Mutations at the interface of a minibinder designed against CtsR

The target, the transcriptional regulator CtsR from Bacillota, is modelled with this sequence: MAKLSNSIEEFINTLLEDGDGTLEIQRALIADRFNCAPSQINYVLTTRFTPYKGYYVESRRGGGGYIRIVRVQVENEKSTLQIFIDEIGNSITKDKADQLIDELLKREYINRREYEIIKVSISDRSLGMSGDFKNEVRASILKNIILVVFS

The starting minibinder has this sequence: MTKAERDRAELLRLIEELEADPEPSDAEMVSYSSQMTTIALKFLRNGGDLETAYEIISAFSSVMARKAAERSQ

Computed backbone of the complex, before any changes:
């Protein structure tokens, strides 16, 4: 699963580089190349080509048609702050929050010390509550963290 | 007073406020957690040390866990 997803991601990135940051391709062509279901392509798009990683993805002809991917400079569309805020939303799971925090570190928006404090602060242990409300609390905290990071 | 010293004092004040709150609501628990994390990050950016930040976050988490347990029985 991860091995196939990595291969699909790498292929899409290669096509994006050849197309000067833009790719329009039928979902079926990618699925045929990797002999996989179109749902696997959708999974890769929603998990690997997200706005906070610098990508804009749209479908031009619904679920069975082709996709358009644009690699954007964050300064060219929305502020980096707004992109992260939109991705967090009103509720975020631990796994998605961890991915976002890892990205902040990778892009050097936070340093290692800040990374450690943020990770501890949003851990299940630190939140001290259970159920769906925990994901709403995590989202609220993380959005306020983003405000400090980009201030 | 330096900025880090003000941040540290604010962090300790938040712990005292949470401790003094006999039955914090869900919204208040979110607010306490958000403020604590935000100020801890500012503390580090203003030159505060990681060990102090970690100790304060750990103390806060202990109080949060106690308050949460009291609400659940």
């Amino acid at each position: 699963m991860a091995k196939l997803s990595n291969s699909i991601e790498e292929f899409i990135n290669t096509l994006l580089e050849d197309g000067d940051g833009t790719l329009e391709i039928q979902r079926a062509l990618i699925a045929d190349r990797f002999n996989c279901a179109p749902s696997q392509i959708n999974y890769v798009l929603t998990t690997r080509f997200t706005p906070y990683k610098g990508y804009y993805v749209e479908s031009r002809r619904g679920g069975g048609g082709y996709i358009r991917i644009v690699r954007v400079q964050v300064e060219n569309e929305k502020s980096t702050l707004q992109i992260f805020i939109d991705e967090i939303g009103n509720s975020i799971t631990k796994d998605k929050a961890d991915q976002l925090i890892d990205e902040l570190l990778k892009r050097e928006y936070i340093n290692r010390r800040e990374y450690e404090i943020i990770k501890v602060s949003i851990s299940d242990r630190s939140l001290g509550m259970s159920g769906d409300f925990k994901n709403e609390v995590r989202a609220s905290i993380l959005k306020n963290i983003i405000l400090v990071v980009f201030s | 007073m330096t900025k880090a010293e003000r941040d540290r004092a604010e962090l300790l004040r938040l712990i005292e406020e949470l401790e003094a709150d006999p039955e914090p609501s869900d919204a208040e628990m979110v607010s306490y957690s958000s403020q604590m994390t935000t100020i801890a990050l500012k503390f580090l950016r203003n030159g505060g040390d990681l060990e102090t930040a970690y100790e304060i976050i750990s103390a806060f988490s202990s109080v949060m866990a106690r308050k949460a347990a009291e609400r659940s029985q």

The site is a largely helical surface with a hydrophobic core, including Ile117, Val120, Ile141, Ile145 and Val148. Arg113 and Glu114 lie at one end, and a loop carrying Met129 and Phe133 at the other. The binder meets it with its second and third helices. Below, residues numbered above 100 belong to the target and all others to the binder.

All structures and outcomes here are computed predictions, and none has been tested by experiment. Each variant is built on, and compared with, the best design so far, called the baseline.

(1) The first variant changes valine 30 to serine, serine 33 to phenylalanine and serine 34 to arginine. In this second-helix stretch, Val30 rests against Phe133 and Val137, Ser33 meets Ile141, and Ser34 hydrogen-bonds to Asn144. With these mutations included, the binder is predicted to underperform the baseline. No reliable binding arrangement emerges. Lost hydrophobic contact and added bulk are both plausible causes, but cannot be separated.

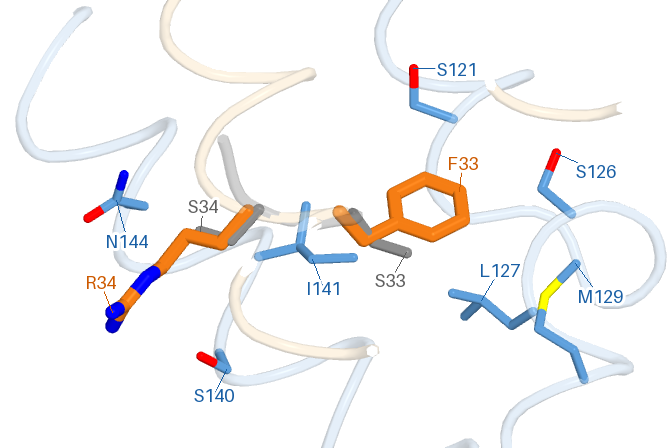
Serine 33 to phenylalanine and serine 34 to arginine near Ile141 and Asn144, with old side chains gray, new ones orange and target residues blue. These views use one predicted model apiece and draw its polar contacts as dashes; the description keeps to bonds found in a majority of the models.

(2) Alanine 53, which faces Ile117 from the third helix, is changed to glutamine. Under this mutation, predicted affinity goes down. The binder's placement becomes uncertain, perhaps because a longer, polar side chain fits poorly where a methyl group lay against a hydrophobic neighbour.

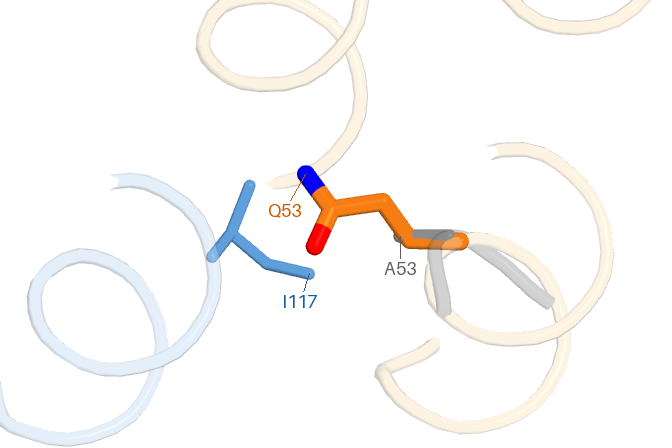
Alanine 53 to glutamine beside Ile117, superimposed on the earlier pose.

(3) Aspartate 26, early in the second helix and in contact with Phe133, is changed to serine. Modelled with the target, this variant appears to be a weaker binder. Its position is poorly defined. Serine may be too short to maintain the contact with the aromatic ring.

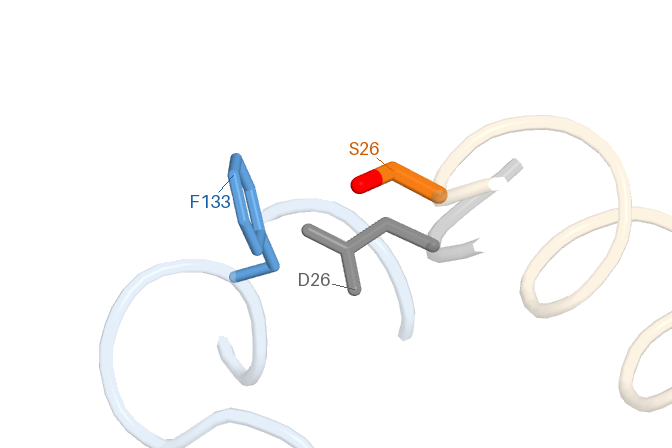
Aspartate 26 to serine beside Phe133.

(4) This variant combines leucine 41 to aspartate, lysine 42 to methionine and tyrosine 54 to arginine. Leu41 lies against Glu114 and Val148, Lys42 against Val148, and Tyr54 against Val120. Predicted affinity is lower than the baseline's. The complex is not dependably modelled. Two hydrophobic contacts are exchanged for charges, a likely cost, although no single mutation is isolated.

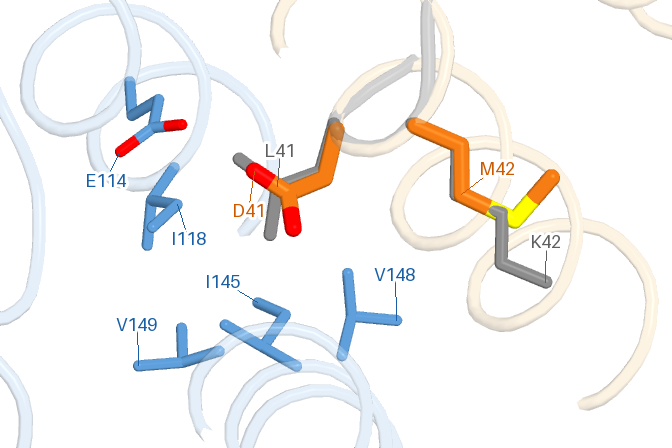
Leucine 41 to aspartate and lysine 42 to methionine near Glu114 and Val148, superimposed on the earlier pose.

(5) Leucine 44, which sits against Arg113, Glu114 and Ile117 late in the second helix, is changed to isoleucine. With this mutation, the binder is expected to track the baseline closely. Ile44 keeps the same partners, suggesting that either hydrophobic isomer serves. Elsewhere, Ile57 gains contact with Ile117 and Ser61 bonds to the Ser126 backbone, while Arg45 loses its hydrogen bond to Tyr109. The baseline retains leucine.

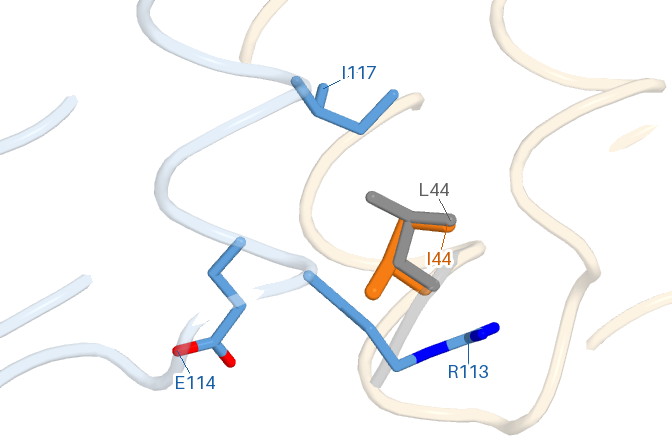
Leucine 44 to isoleucine among Arg113, Glu114 and Ile117, with the old binder superimposed on the new pose.

(6) Alanine 53, the small residue against Ile117, is now changed to tyrosine. Computed affinity falls under this mutation. The model finds no convincing fit. Since both an amide and an aromatic ring fare poorly here, lack of room is the simplest inference.

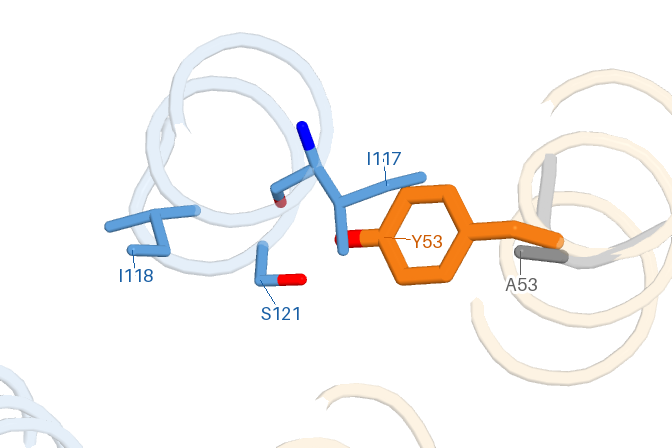
Alanine 53 to tyrosine near Ile117, Ile118 and Ser121, superimposed on the earlier pose.

(7) The mutations are valine 30 to alanine, alanine 40 to isoleucine and leucine 44 to arginine. Val30 contacts Phe133 and Val137, Ala40 only grazes Ile117, and Leu44 covers Arg113, Glu114 and Ile117. In the modelled complex, this variant seems the weaker binder. Its orientation is unresolved. Reduced contact at 30, crowding at 40 or a positive charge beside Arg113 could each contribute.

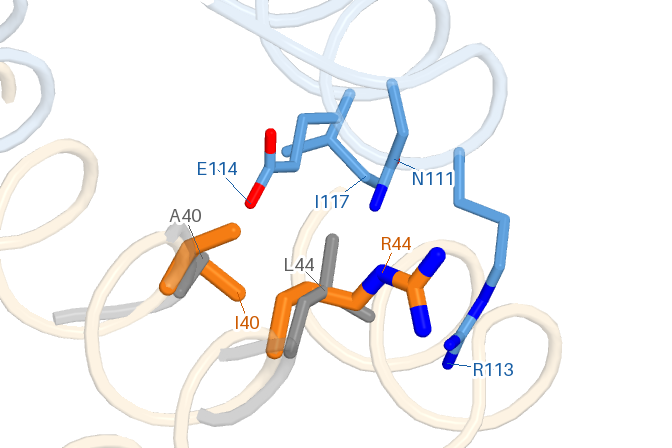
Leucine 44 to arginine and alanine 40 to isoleucine near Arg113, Glu114 and Ile117, superimposed on the earlier pose.

(8) Around the end of the second helix, this variant changes leucine 44 to proline, glycine 48 to asparagine and aspartate 49 to glutamate. All three original residues meet Arg113: Leu44 with its side chain, Gly48 through a backbone hydrogen bond, and Asp49 only marginally. Relative to the baseline, predicted affinity is lower. No trustworthy pose is obtained. Proline may disrupt the helix, or the turn may need glycine's flexibility.

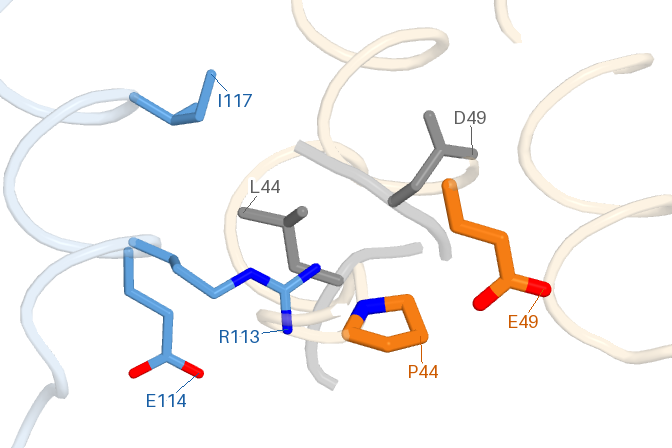
Leucine 44 to proline and aspartate 49 to glutamate near Arg113, Glu114 and Ile117, superimposed on the earlier pose.

(9) Serine 33, which meets Ile141, is changed to isoleucine. As long as this mutation is present, the binder is expected to fall short of the baseline. The interface cannot be placed with confidence. Although isoleucine matches its partner chemically, its branched side chain is probably too large for the space.

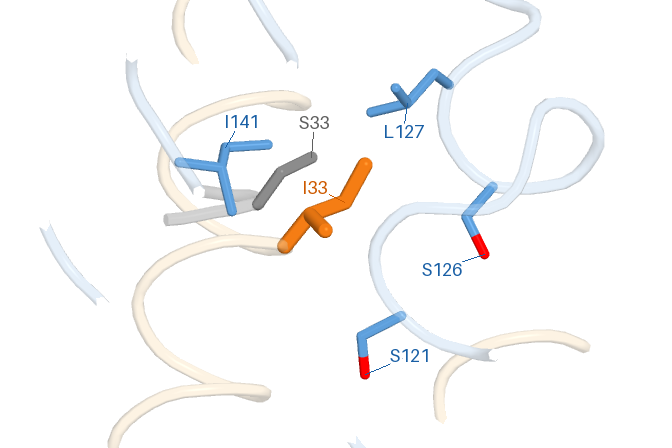
Serine 33 to isoleucine near Ser121, Leu127 and Ile141.

(10) Arginine 45 is changed to tyrosine. The arginine forms a salt bridge with Glu114, lies against Val149, and hydrogen-bonds to the backbones of Tyr109, Val148 and Val149. Under the mutation, predicted affinity declines. The binding geometry becomes doubtful, plausibly because tyrosine can supply neither the charge nor the multiple hydrogen-bond donors of a guanidinium group.

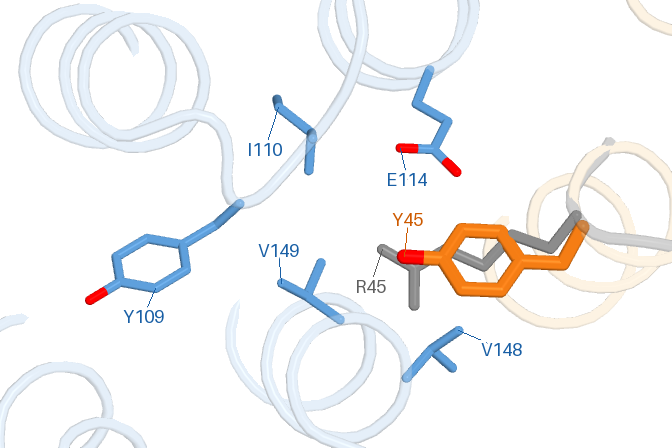
Arginine 45 to tyrosine near Tyr109, Glu114, Val148 and Val149, superimposed on the earlier pose.

(11) Leucine 41, between Glu114 and Val148, is changed to aspartate, this time alone. The modelled variant appears to bind more weakly. It adopts no well-supported pose. A carboxylate would be costly to bury here and would probably repel Glu114, which could also account for variant 4.

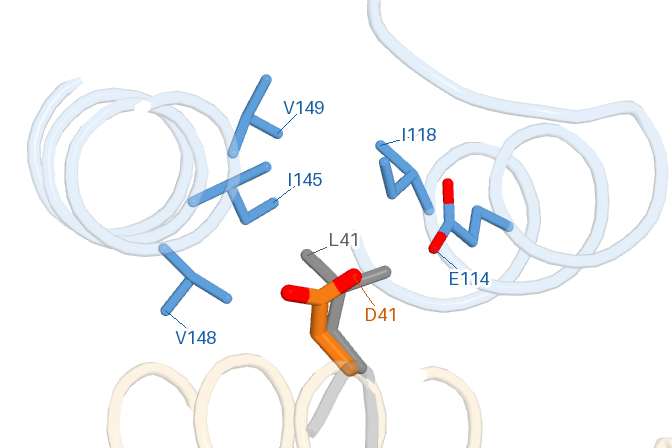
Leucine 41 to aspartate near Glu114, Ile145 and Val148, superimposed on the earlier pose.

(12) Serine 33, opposite Ile141, is changed to alanine. Predicted affinity is higher than the baseline's, and the mutation is carried forward. Ala33 keeps the Ile141 contact, while Ser34 moves its hydrogen bond from Asn144 to Ser140. Alanine removes a hydroxyl from a hydrophobic contact and favors helix, without the bulk of isoleucine or phenylalanine, which may explain the difference.

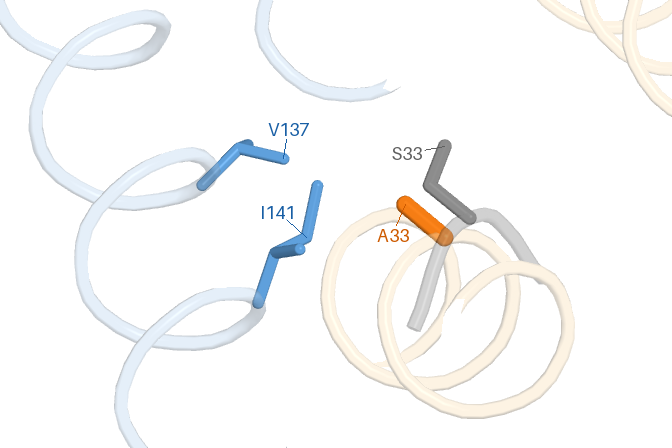
Serine 33 to alanine beside Val137 and Ile141.

(13) Threonine 37, one turn further along and touching Ser121, Ile141 and Ile145, is changed to alanine. With this mutation, the binder is predicted to outbind the baseline by a large margin, and it becomes the new baseline. Of those partners, Ala37 keeps only Ile145, but Thr38 now reaches Asn144 and Ile145, and Ile57 reaches Ile117. The smaller residue probably lets the helices seat more closely.

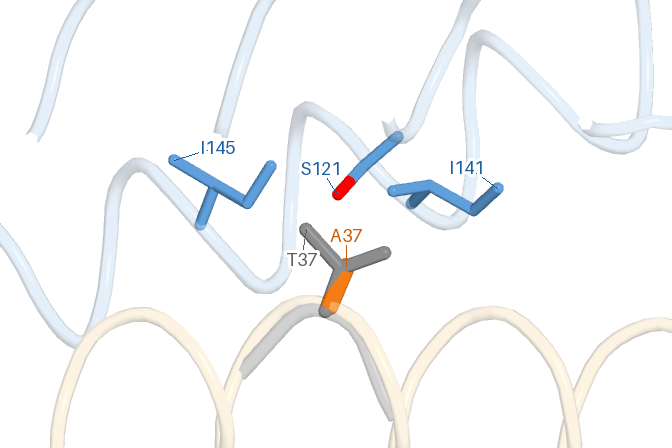
Threonine 37 to alanine near Ser121, Ile141 and Ile145, with the old binder superimposed on the new pose.

(14) This variant combines methionine 29 to glutamate, isoleucine 57 to valine and serine 72 to glutamate. Met29 brushes Phe133, Ile57 lies against Ile117 and Val120, and Ser72 has no consistent partner. Predicted affinity goes up, and all three mutations are kept. The binder shifts on the target: Glu29 meets Met129, Val57 retains Val120, and Glu72 skims Ser130. Ser34 regains its bond to Asn144, Ser61 contacts Arg125, and Ser62 hydrogen-bonds to that arginine. The gain may come from this repositioning, but cannot be assigned to one mutation.

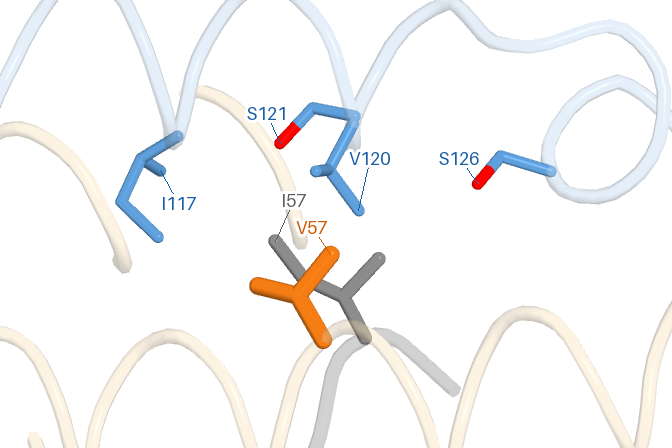
Isoleucine 57 to valine near Ile117, Val120 and Ser121.

(15) The mutations are leucine 41 to isoleucine, arginine 45 to tyrosine and aspartate 49 to serine. Leu41 now touches Ile118 as well as Glu114 and Val148, Arg45 holds its salt bridge and backbone bonds, and Asp49 is at the fringe of Arg113. Modelled with the target, the variant appears to be a much weaker binder. No credible arrangement is found. Losing Arg45 is a likely contributor, given variant 10, though the other mutations may add to the cost.

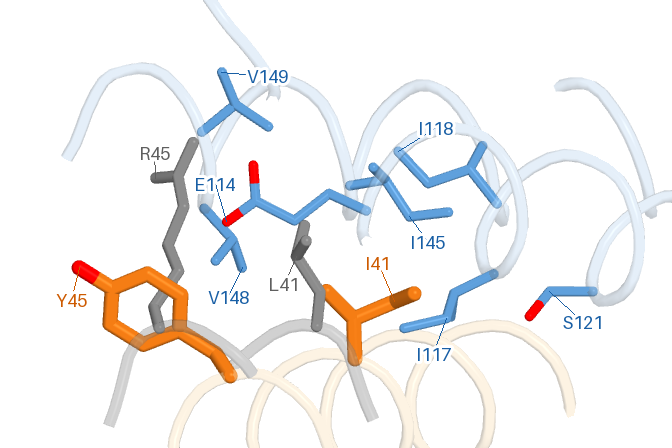
Arginine 45 to tyrosine and leucine 41 to isoleucine near Glu114, Ile118, Val148 and Val149.

(16) This variant changes aspartate 26 to arginine and glutamine 35 to glutamate. Asp26 contacts Phe133, whereas Gln35 has no stable partner. Predicted affinity is similar to that of the baseline, which stays in place. Arg26 reaches both Phe133 and Val137, Ser34 settles against Asn144, and Glu35 remains unengaged. Tolerance of the charge reversal suggests that position 26 does not depend on a negative charge.

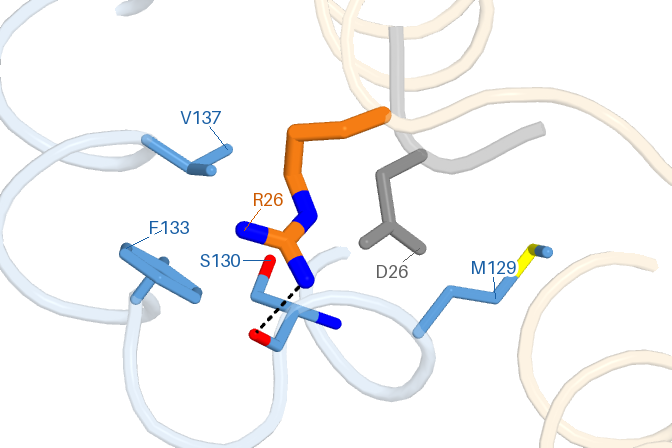
Aspartate 26 to arginine near Phe133 and Val137.

(17) Leucine 41, in contact with Glu114, Ile118 and Val148, is changed to valine. With valine in place, the binder is expected to underperform the baseline. Val41 keeps only Ile118, and the third helix loses contacts from Val57 to Val120 and from Ser61 to Arg125 and Ser126. Hydrophobicity alone seems insufficient, with leucine's reach and shape also needed.

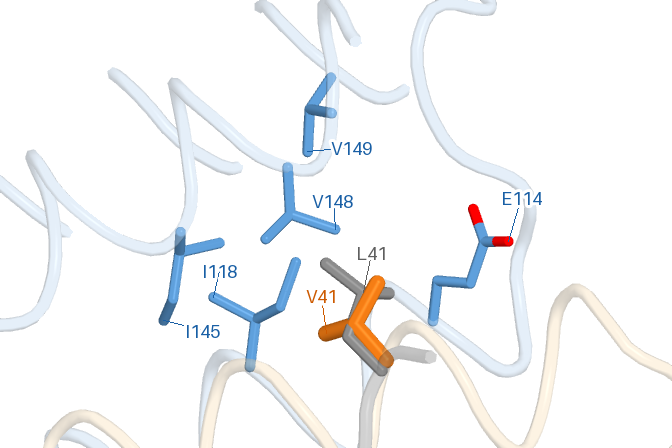
Leucine 41 to valine among Glu114, Ile118 and Val148.

(18) This variant changes aspartate 26 to leucine and glutamate 29 to valine. The two acids lie against Phe133 and Met129, respectively. Under these mutations, predicted affinity rises, and both are kept. Leu26 spans Ser130, Phe133 and Val137, while Val29 stays on Met129. Pro24 gains contact with Met129, Ser34 with Asn144 and Val57 with Ser121, although Leu41 loses Ile118. Nonpolar side chains probably suit this hydrophobic patch better than carboxylates, but their separate contributions are unknown.

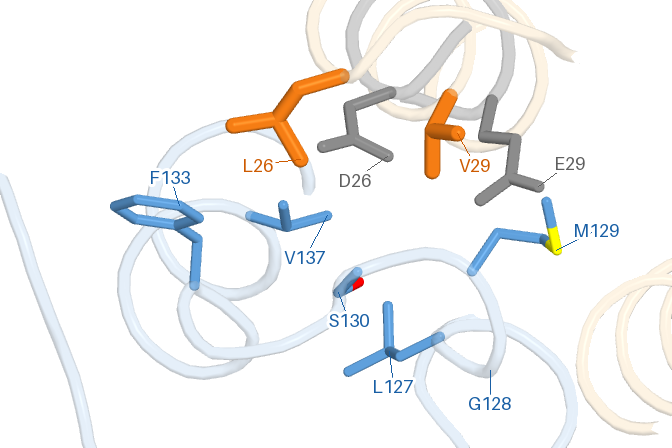
Aspartate 26 to leucine and glutamate 29 to valine near Met129, Ser130, Phe133 and Val137.

Variant 18 is the best design overall, with a confidently modelled interface and far stronger predicted binding than the start. It accumulates the mutations of variants 12, 13, 14 and 18, giving this sequence: MTKAERDRAELLRLIEELEADPEPSLAEVVSYASQMATIALKFLRNGGDLETAYEIVSAFSSVMARKAAEREQ

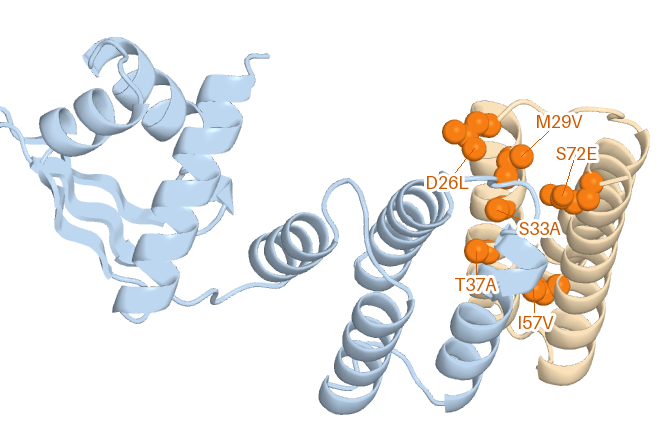
The final complex, with the target pale blue, the binder pale orange and side chains that differ from the start shown as orange spheres.

Taken together, the predictions favor a binder with small residues where its helices approach CtsR most closely: alanine at 33 and 37, against Ile141 and Ile145, and at 53, against Ile117. Larger hydrophobic residues suit the neighbouring positions, with leucine at 41 and leucine or isoleucine at 44. At one end, Arg45 pairs with Glu114 and bonds to the target's backbone. At the other, Leu26 and Val29 are favored together against Phe133 and Met129. Val30, Tyr54 and Val57 extend the nonpolar face, and Ser34, Gly48, Ser61 and Ser62 supply hydrogen bonds, though none of these is varied alone. The predictions argue against bulk at 33 or 53, a return to threonine at 37, a short or acidic residue at 41, serine at 26, and tyrosine in place of Arg45.